The nanobody in this run covered a mostly helical surface on a tetratricopeptide repeat protein from Gammaproteobacteria. Aliphatic and aromatic side chains made up much of the patch, with polar and charged residues along its edges. The sequence used may be only one domain of the protein.

Target: AYKQGNISQALALYAPLAQQSGAQGASAKLFRADVLRHNKDLPQAEQTLRSLLNDDPQNAAARENLYYVLREQNKSAEAQAMLQT

Starting nanobody: QVQLQESGGGLVQAGGSLRLSCAASGNNVSLNYSGWYRQAPGKEREFVAGILRSGGTLYADSVKGRFTISRDNAKNTVYLQMNSLKPEDTAVYYCAVVRLSDGGPPYVNVYWGQGTQVTVSS

Predicted structure:
């Protein structure tokens, strides 16, 4: 095993790819958002997912993740909007 | 606690293929976020390929079209199929797995394997 909890190391793993457009950039942003959410940095997770949805509005994984991030922030109306296609 | 064991490395001629495996063991193992990295002598460790919970895959530009990452959750194993190998692919290949908390205090951790040598002769 390596070290206990290291958010900076996890975020660094795919960081260069998160700036790419297209499928790889979307995947790197999904990872970043999930790491941020599990670290309870909900505002940055939300920002990352909204950035992804600006580029790819039909990304189902991003909508689902954003729903949970908004629910965790008690933004219920915005969360409900993510469930509509 | 997660332990990772790579296998499948070796010596191969340019143009050849190898398949690397990374078997994960431990309590509540999850391969939702796993990847492969490599380090050649005198160089920094660099990203090769990754796979996400959704199944989405990521590749470094230098390996796109030649390498394929996959996983088998039933066997707790991540694979890297390496085709059309070049001498510049020579490196020690490491697998990595990210573990995220399921609740409770925030927890994010990265686990690394010991590495497996890949050598591509010209």
């Amino acid at each position: 095993a390596y070290k206990q909890g290291n958010i900076s190391q996890a975020l660094a793993l795919y960081a260069p790819l998160a700036q790419q457009s297209g499928a790889q950039g979307a995947s790197a942003k999904l990872f970043r958002a999930d790491v941020l959410r599990h670290n309870k940095d909900l505002p940055q997770a939300e920002q990352t997912l909204r950035s992804l949805l600006n580029d790819d509005p039909q990304n189902a994984a991003a909508r689902e993740n954003l729903y949970y991030v908004l629910r965790e922030q008690n933004k219920s109306a915005e969360a409900q909007a993510m469930l509509q296609t | 606690q997660v332990q990772l064991q790579e296998s499948g490395g070796g010596l191969v001629q340019a143009g050849g293929s190898l398949r690397l495996s990374c078997a994960a063991s431990g309590n509540n193992v999850s391969l939702n976020y796993s990847g492969w990295y490599r380090q050649a002598p005198g160089k920094e460790r660099e990203f090769v390929a990754g796979i996400l919970r959704s199944g989405g895959t990521l590749y470094a530009d230098s390996v796109k079209g030649r390498f394929t990452i996959s996983r088998d959750n039933a066997k707790n194993t991540v694979y890297l199929q390496m085709n059309s190998l070049k001498p510049e692919d020579t490196a020690v290949y490491y697998c990595a797995v990210v573990r995220l908390s399921d609740g409770g205090p925030p927890y994010v951790n990265v686990y690394w394997g010991q590495g497996t040598q890949v050598t591509v002769s010209s």

Residues are numbered sequentially along each chain, without an antibody numbering scheme. Every structure and binding outcome here was computed, and none was measured. Each variant was built on the best design so far, called the reference, and its substitutions were kept only if it ranked better.

At the start, the binder's CDR1 met the target's Y14, F31 and D34, while CDR2 ran from Y14 and L17 to Q24, S27 and D34. CDR3 spanned the target's I7 to L13 and F31 to K40, and framework residues lay against L13, Y14 and L17.

L100->N, in CDR3, lowered predicted affinity. The leucine had rested against the target's D34, V35 and H38, and with asparagine the complex could not be modelled with confidence. Asparagine is similar in size but polar, so the likely cost was the loss of a nonpolar surface that could cover V35 and the histidine ring.

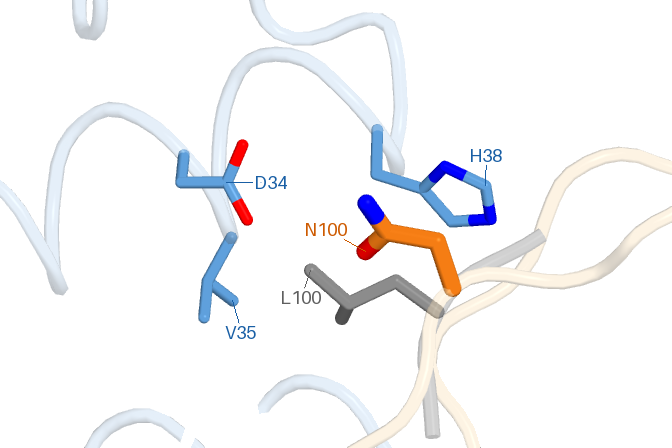
L100->N beside the target's D34, V35 and H38, with the old side chain gray, the new one orange and target residues blue. Each close-up shows one of several predicted models, with close polar atoms joined by dashes; the text counts only contacts that most of the models share.

Y33->K in CDR1, together with Y107->L in CDR3, ranked worse. The tyrosine at 33 had packed against the target's F31 and D34 and hydrogen-bonded to D34. Lysine kept the packing and formed a salt bridge, but the binder's R53 lost its own bridge to D34, suggesting that one charge pair had merely replaced another. L107 lay against the target's H38 and N39, where tyrosine had only grazed H38, and neighbouring CDR3 contacts shifted. Neither substitution could be blamed alone.

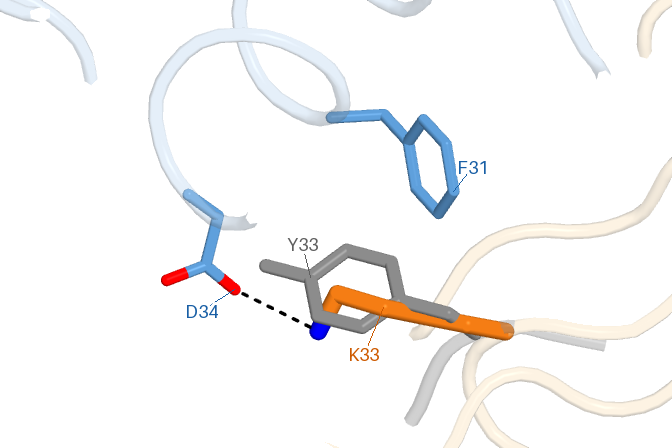
Y33->K with the target's F31 and D34.

With L58->Y in CDR2 and V110->T in CDR3, the modelled interface deteriorated sharply. L58 had contacted the target's Y14, L17 and Q24, and V110 had contacted Q9, A10 and L13. No reliable pose emerged for the variant. Both substitutions brought a hydroxyl into largely nonpolar surroundings, and tyrosine added bulk, so either might have been responsible.

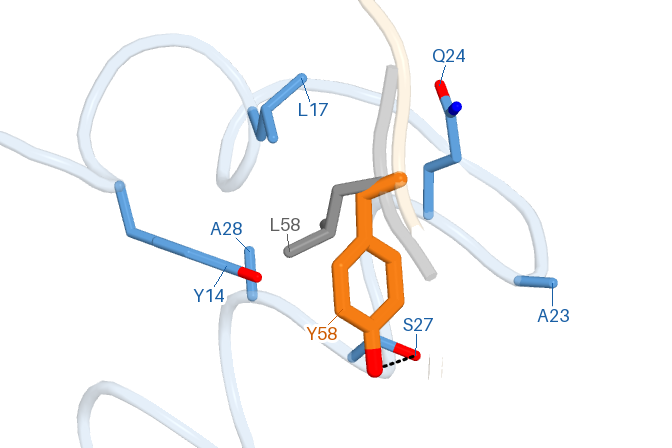
L58->Y among the target's Y14, L17, A23, Q24, S27 and A28.

L58->T, on its own, was predicted to diminish binding. Threonine still touched the target's L17 but no longer reached Y14 or Q24. The binder's Y59 lost its backbone hydrogen bond to Q24, and V110 and W112 came away from the target's L13, despite new contacts at Y14 and A10. Leucine's longer hydrocarbon chain probably helped seat the whole binder.

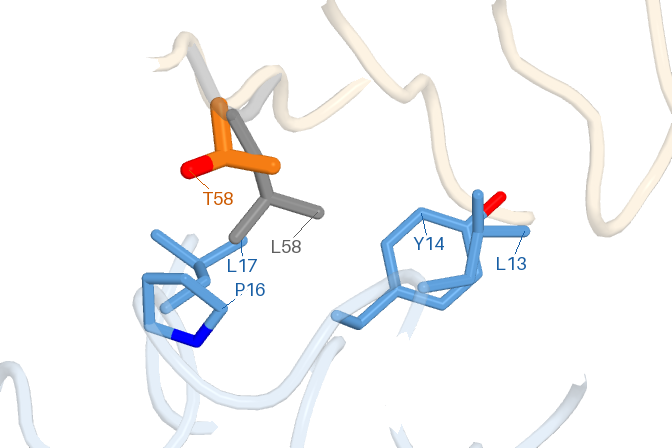
L58->T near the target's L13, Y14, P16 and L17, with the old binder laid onto the new pose.

Predicted affinity was lower for Y33->Q combined with L58->I. The variant gave no trustworthy pose to compare with the original contacts. Glutamine removed the ring that had lain on the target's F31, while isoleucine, which branches closer to the backbone than leucine, may have fitted poorly between Y14 and L17. Their effects could not be separated.

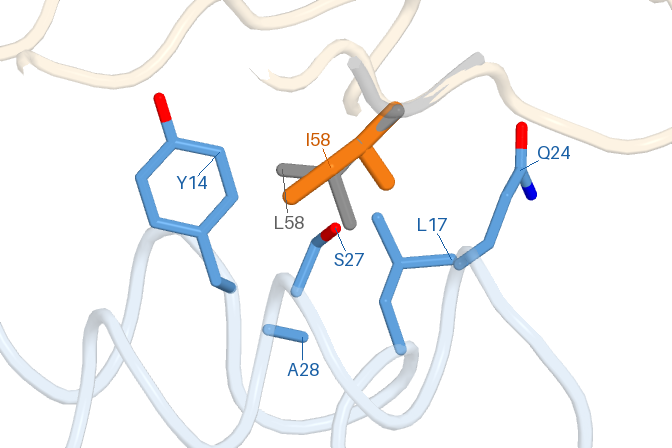
L58->I with the target's Y14, L17, Q24, S27 and A28.

Y111->H, in CDR3, was predicted to be harmless, though it brought no gain and was not kept. Neither ring made a lasting contact with the target, which probably explains the indifference.

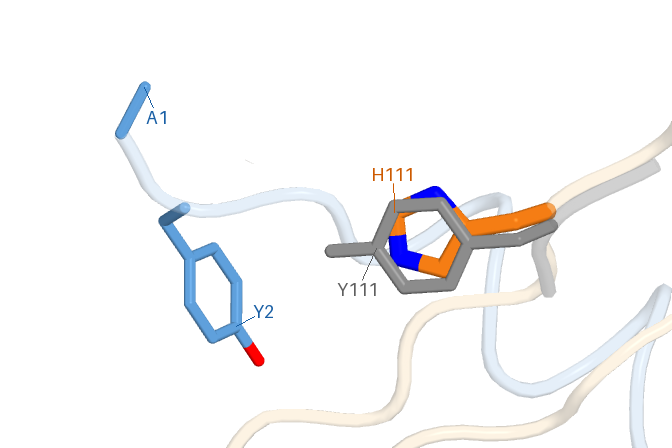
Y111->H near the target's A1 and Y2.

N109->D, also in CDR3, left predicted affinity about the same. Asparagine had brushed the target's K3, G5 and N6, and aspartate brushed only K3 and N6. The new negative charge formed no salt bridge with K3, and the binder's V108 lost contact with I7. The starting design remained the reference.

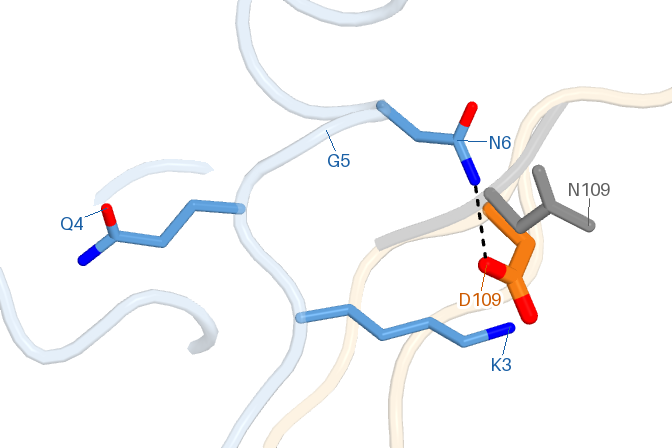
N109->D beside the target's K3, Q4, G5 and N6.

N109->T improved the modelled interface and was carried forward. Threonine gave up asparagine's faint contacts and made no steady ones of its own, but the surrounding loop engaged differently. The binder's D102 replaced S101 as the hydrogen-bond partner of the target's H38, and Y107 settled against H38 and N39 as P106 left K40. Threonine restricts the backbone more than asparagine or aspartate does, so it may have acted through the shape of CDR3.

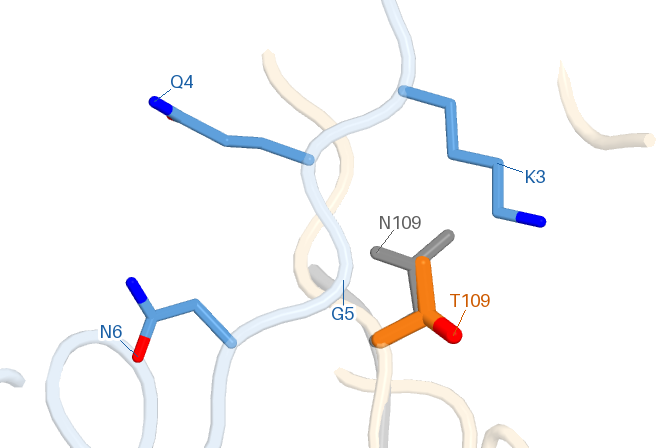
N109->T beside the target's K3, Q4, G5 and N6.

The pair Y33->H and Y107->R was predicted to boost binding, and both substitutions entered the reference. Histidine preserved tyrosine's packing on the target's F31 and D34 and its hydrogen bond to D34. Arginine likewise kept the contacts with H38, N39 and K40, although it brought a positive charge near the target's K3. In CDR2, L52 gained the target's F31 and L58 gained A28, while in CDR3, L100 left D34 and D102 lost its bond to H38. A smaller ring at 33 may have let CDR2 sit closer, but neither substitution was tested alone.

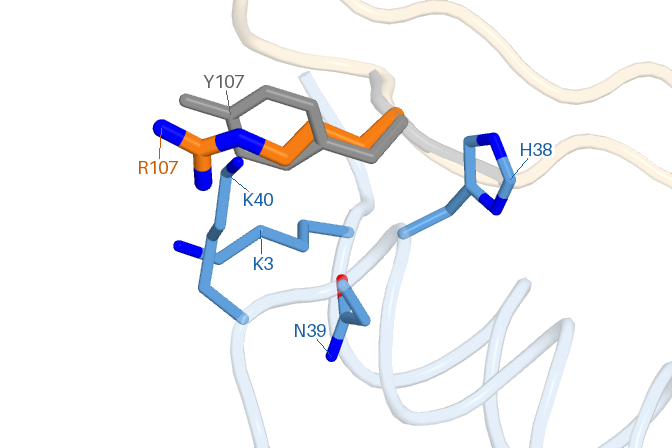
Y107->R with the target's K3, H38, N39 and K40.

L52->A, in CDR2, was predicted to be harmful. Leucine had bridged the target's Y14, S27 and F31, whereas alanine only skimmed Y14. The binder's I51 gained a backbone hydrogen bond to Y14, and L58 lost Q24. A methyl group was presumably too small to fill the space between the target's aromatic rings.

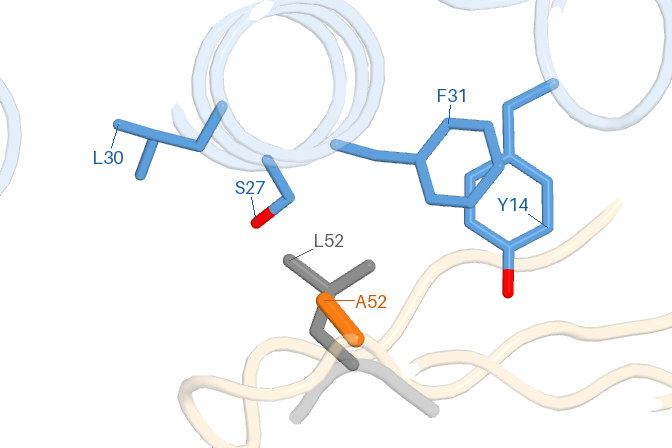
L52->A facing the target's Y14, S27, L30 and F31.

V108->Y, in CDR3, ranked far worse. Valine had nestled against the target's I7, V35 and N39, and the tyrosine variant could not be placed with confidence. The likeliest reading is that a large, rigid ring did not fit a site suited to a compact aliphatic group.

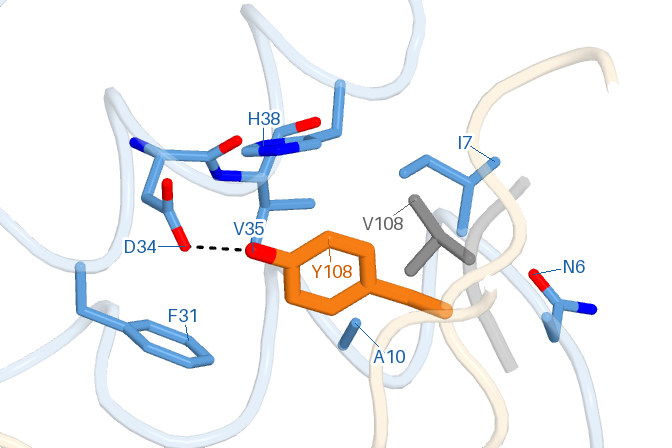
V108->Y among the target's N6, I7, A10, F31, D34, V35 and H38.

Predicted affinity hardly moved with D102->S, and the reference stood. Both side chains made only glancing contact with the target's H38, so the charge at this CDR3 position appeared to contribute little.

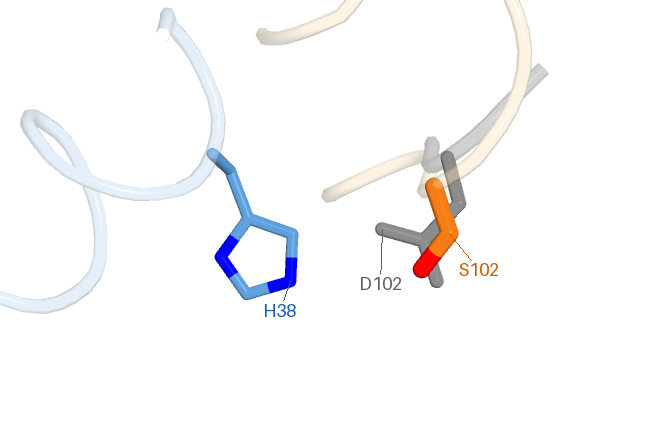
D102->S near the target's H38.

V108->I ranked about level with the reference and was not adopted. Isoleucine retained the contacts with the target's I7, V35 and N39 and also reached H38. The site evidently had room for one more carbon on a branched side chain, without rewarding it.

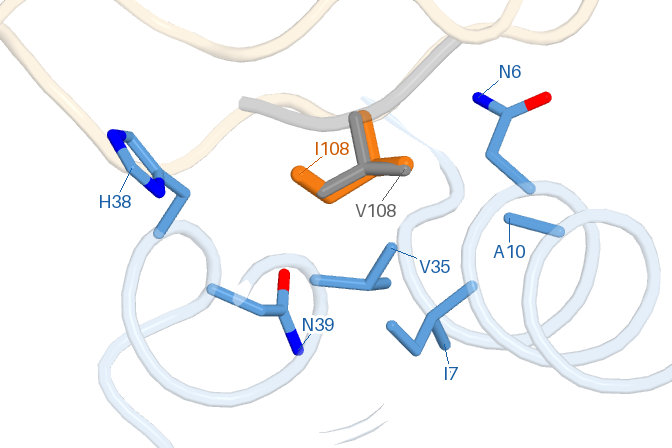
V108->I with the target's N6, I7, A10, V35, H38 and N39.

Predicted affinity was higher with V110->L, which joined the reference. Leucine kept valine's contacts with the target's Q9, A10 and L13, added packing on G5, and made a backbone-to-backbone hydrogen bond with that glycine. The binder's Q1 and Y111 now engaged the target's Q4, and V98 reached A10, although L58 lost Q24 and W112 lost a hydrogen bond to Q9. The longer side chain seemed to let this end of CDR3 lie along the target's N-terminal loop while still covering the helix.

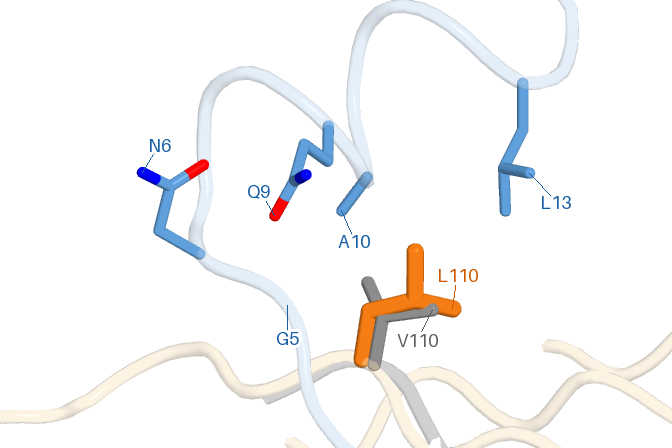
V110->L with the target's G5, N6, Q9, A10 and L13.

L52->A, tried again on this new reference, made the modelled interface deteriorate severely. Alanine held none of leucine's contacts with the target's Y14, S27 and F31. Farther away, the binder's Q1 lost its bond to Q4 and L110 lost A10. Penalties in both backgrounds suggested that L52 was an anchor for the pose.

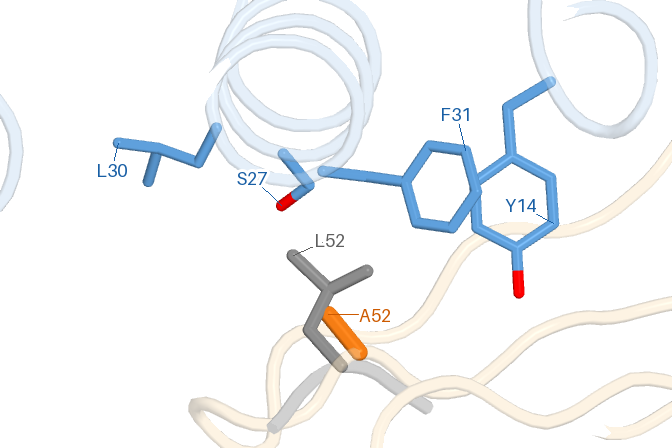
L52->A in the L110 background, with the target's Y14, S27, L30 and F31.

V98->I, in CDR3, was predicted to diminish binding. Isoleucine kept valine's contacts with the target's A10 and F31 and added L13, and the binder's L58 regained Q24. However, L110 lost A10. The extra carbon may have crowded that neighbour, a reminder that a residue can touch more of the target without improving the overall fit.

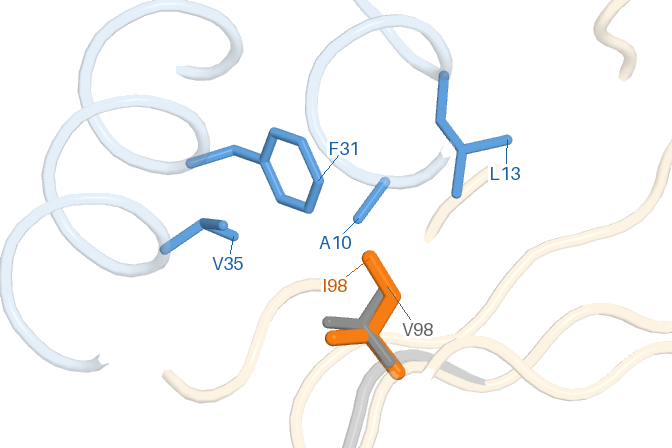
V98->I among the target's A10, L13, F31 and V35.

H33->N ranked worse. Asparagine still met the target's F31 but lost histidine's packing and hydrogen bond with D34. Other contacts rearranged, with the binder's L100 returning to D34 and L110 losing its backbone bond to G5. Asparagine can donate hydrogen bonds, but it was probably too short to serve F31 and D34 together as the rings had.

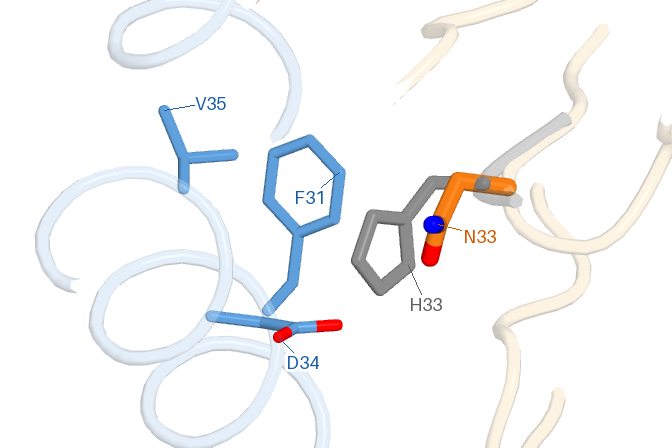
H33->N with the target's F31, D34 and V35.

R53->K, in CDR2, lowered predicted affinity. Like arginine, lysine formed a salt bridge with the target's D34 and sat near the positive R37, so the local contacts did not explain the result. The losses were distant, where the binder's Q1 and L110 let go of the target's Q4 and G5. Arginine's broad, flat charged group may have held the binder's orientation more firmly.

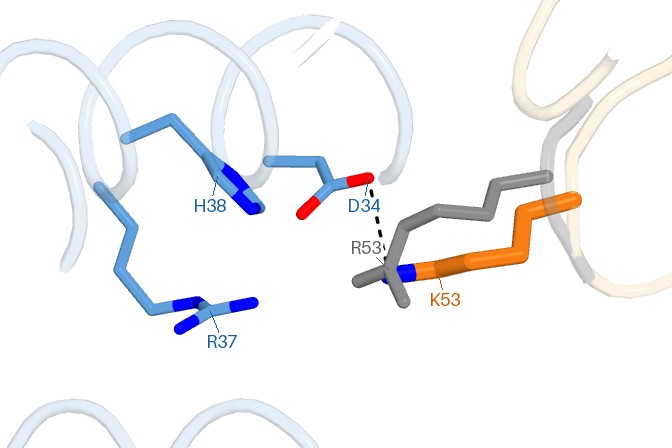
R53->K beside the target's D34, R37 and H38.

The modelled interface deteriorated with I51->F, in CDR2. Both residues had only marginal contact with the target's Y14, so any effect was probably indirect, perhaps from added bulk within the nanobody. The binder picked up contacts with the target's Y2, Q24 and H38, but Q1 lost Q4, L58 lost A28 and L110 lost A10. The substitution was dropped.

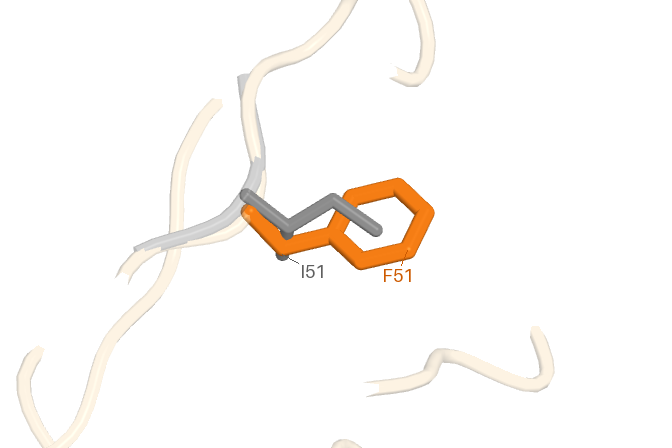
I51->F, with no target residue close enough to be drawn.

The best design overall carried Y33->H, Y107->R, N109->T and V110->L. It ranked far better than the starting nanobody, and its interface was predicted with confidence.

Final nanobody: QVQLQESGGGLVQAGGSLRLSCAASGNNVSLNHSGWYRQAPGKEREFVAGILRSGGTLYADSVKGRFTISRDNAKNTVYLQMNSLKPEDTAVYYCAVVRLSDGGPPRVTLYWGQGTQVTVSS

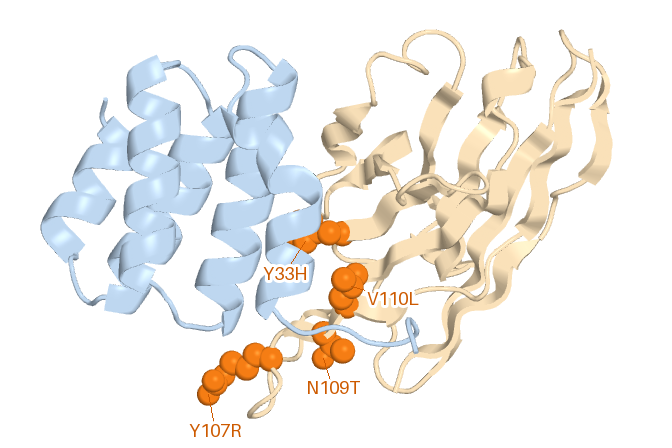
The whole final complex, with the target pale blue, the binder pale orange and side chains that differ from the start as orange spheres.

On this target, the predictions favored well-fitted aliphatic side chains across the helical face. Leucine suited binder position 52 against the target's Y14, S27 and F31, position 58 against L17, position 100 against H38, and position 110 against Q9, A10 and L13, with a backbone bond to G5. Valine was preferred at 98, over A10 and F31, while valine or isoleucine served at 108, beside I7 and V35. The binder's Y37, F47 and W112 covered the target's L13, Y14 and L17, but were never varied.

Around the target's D34, the models favored arginine at binder position 53 and a hydrogen-bonding ring at 33 that also packed on F31. Threonine was favored at 109, perhaps for loop shape. Histidine at 33 and arginine at 107 were supported only as a pair, and positions 102 and 111 tolerated the substitutions tried. The predictions argued against shrinking L52 or H33, putting polar residues at 58 or 100, replacing R53 with lysine, and adding bulk at 51 or 98 or an aromatic ring at 108.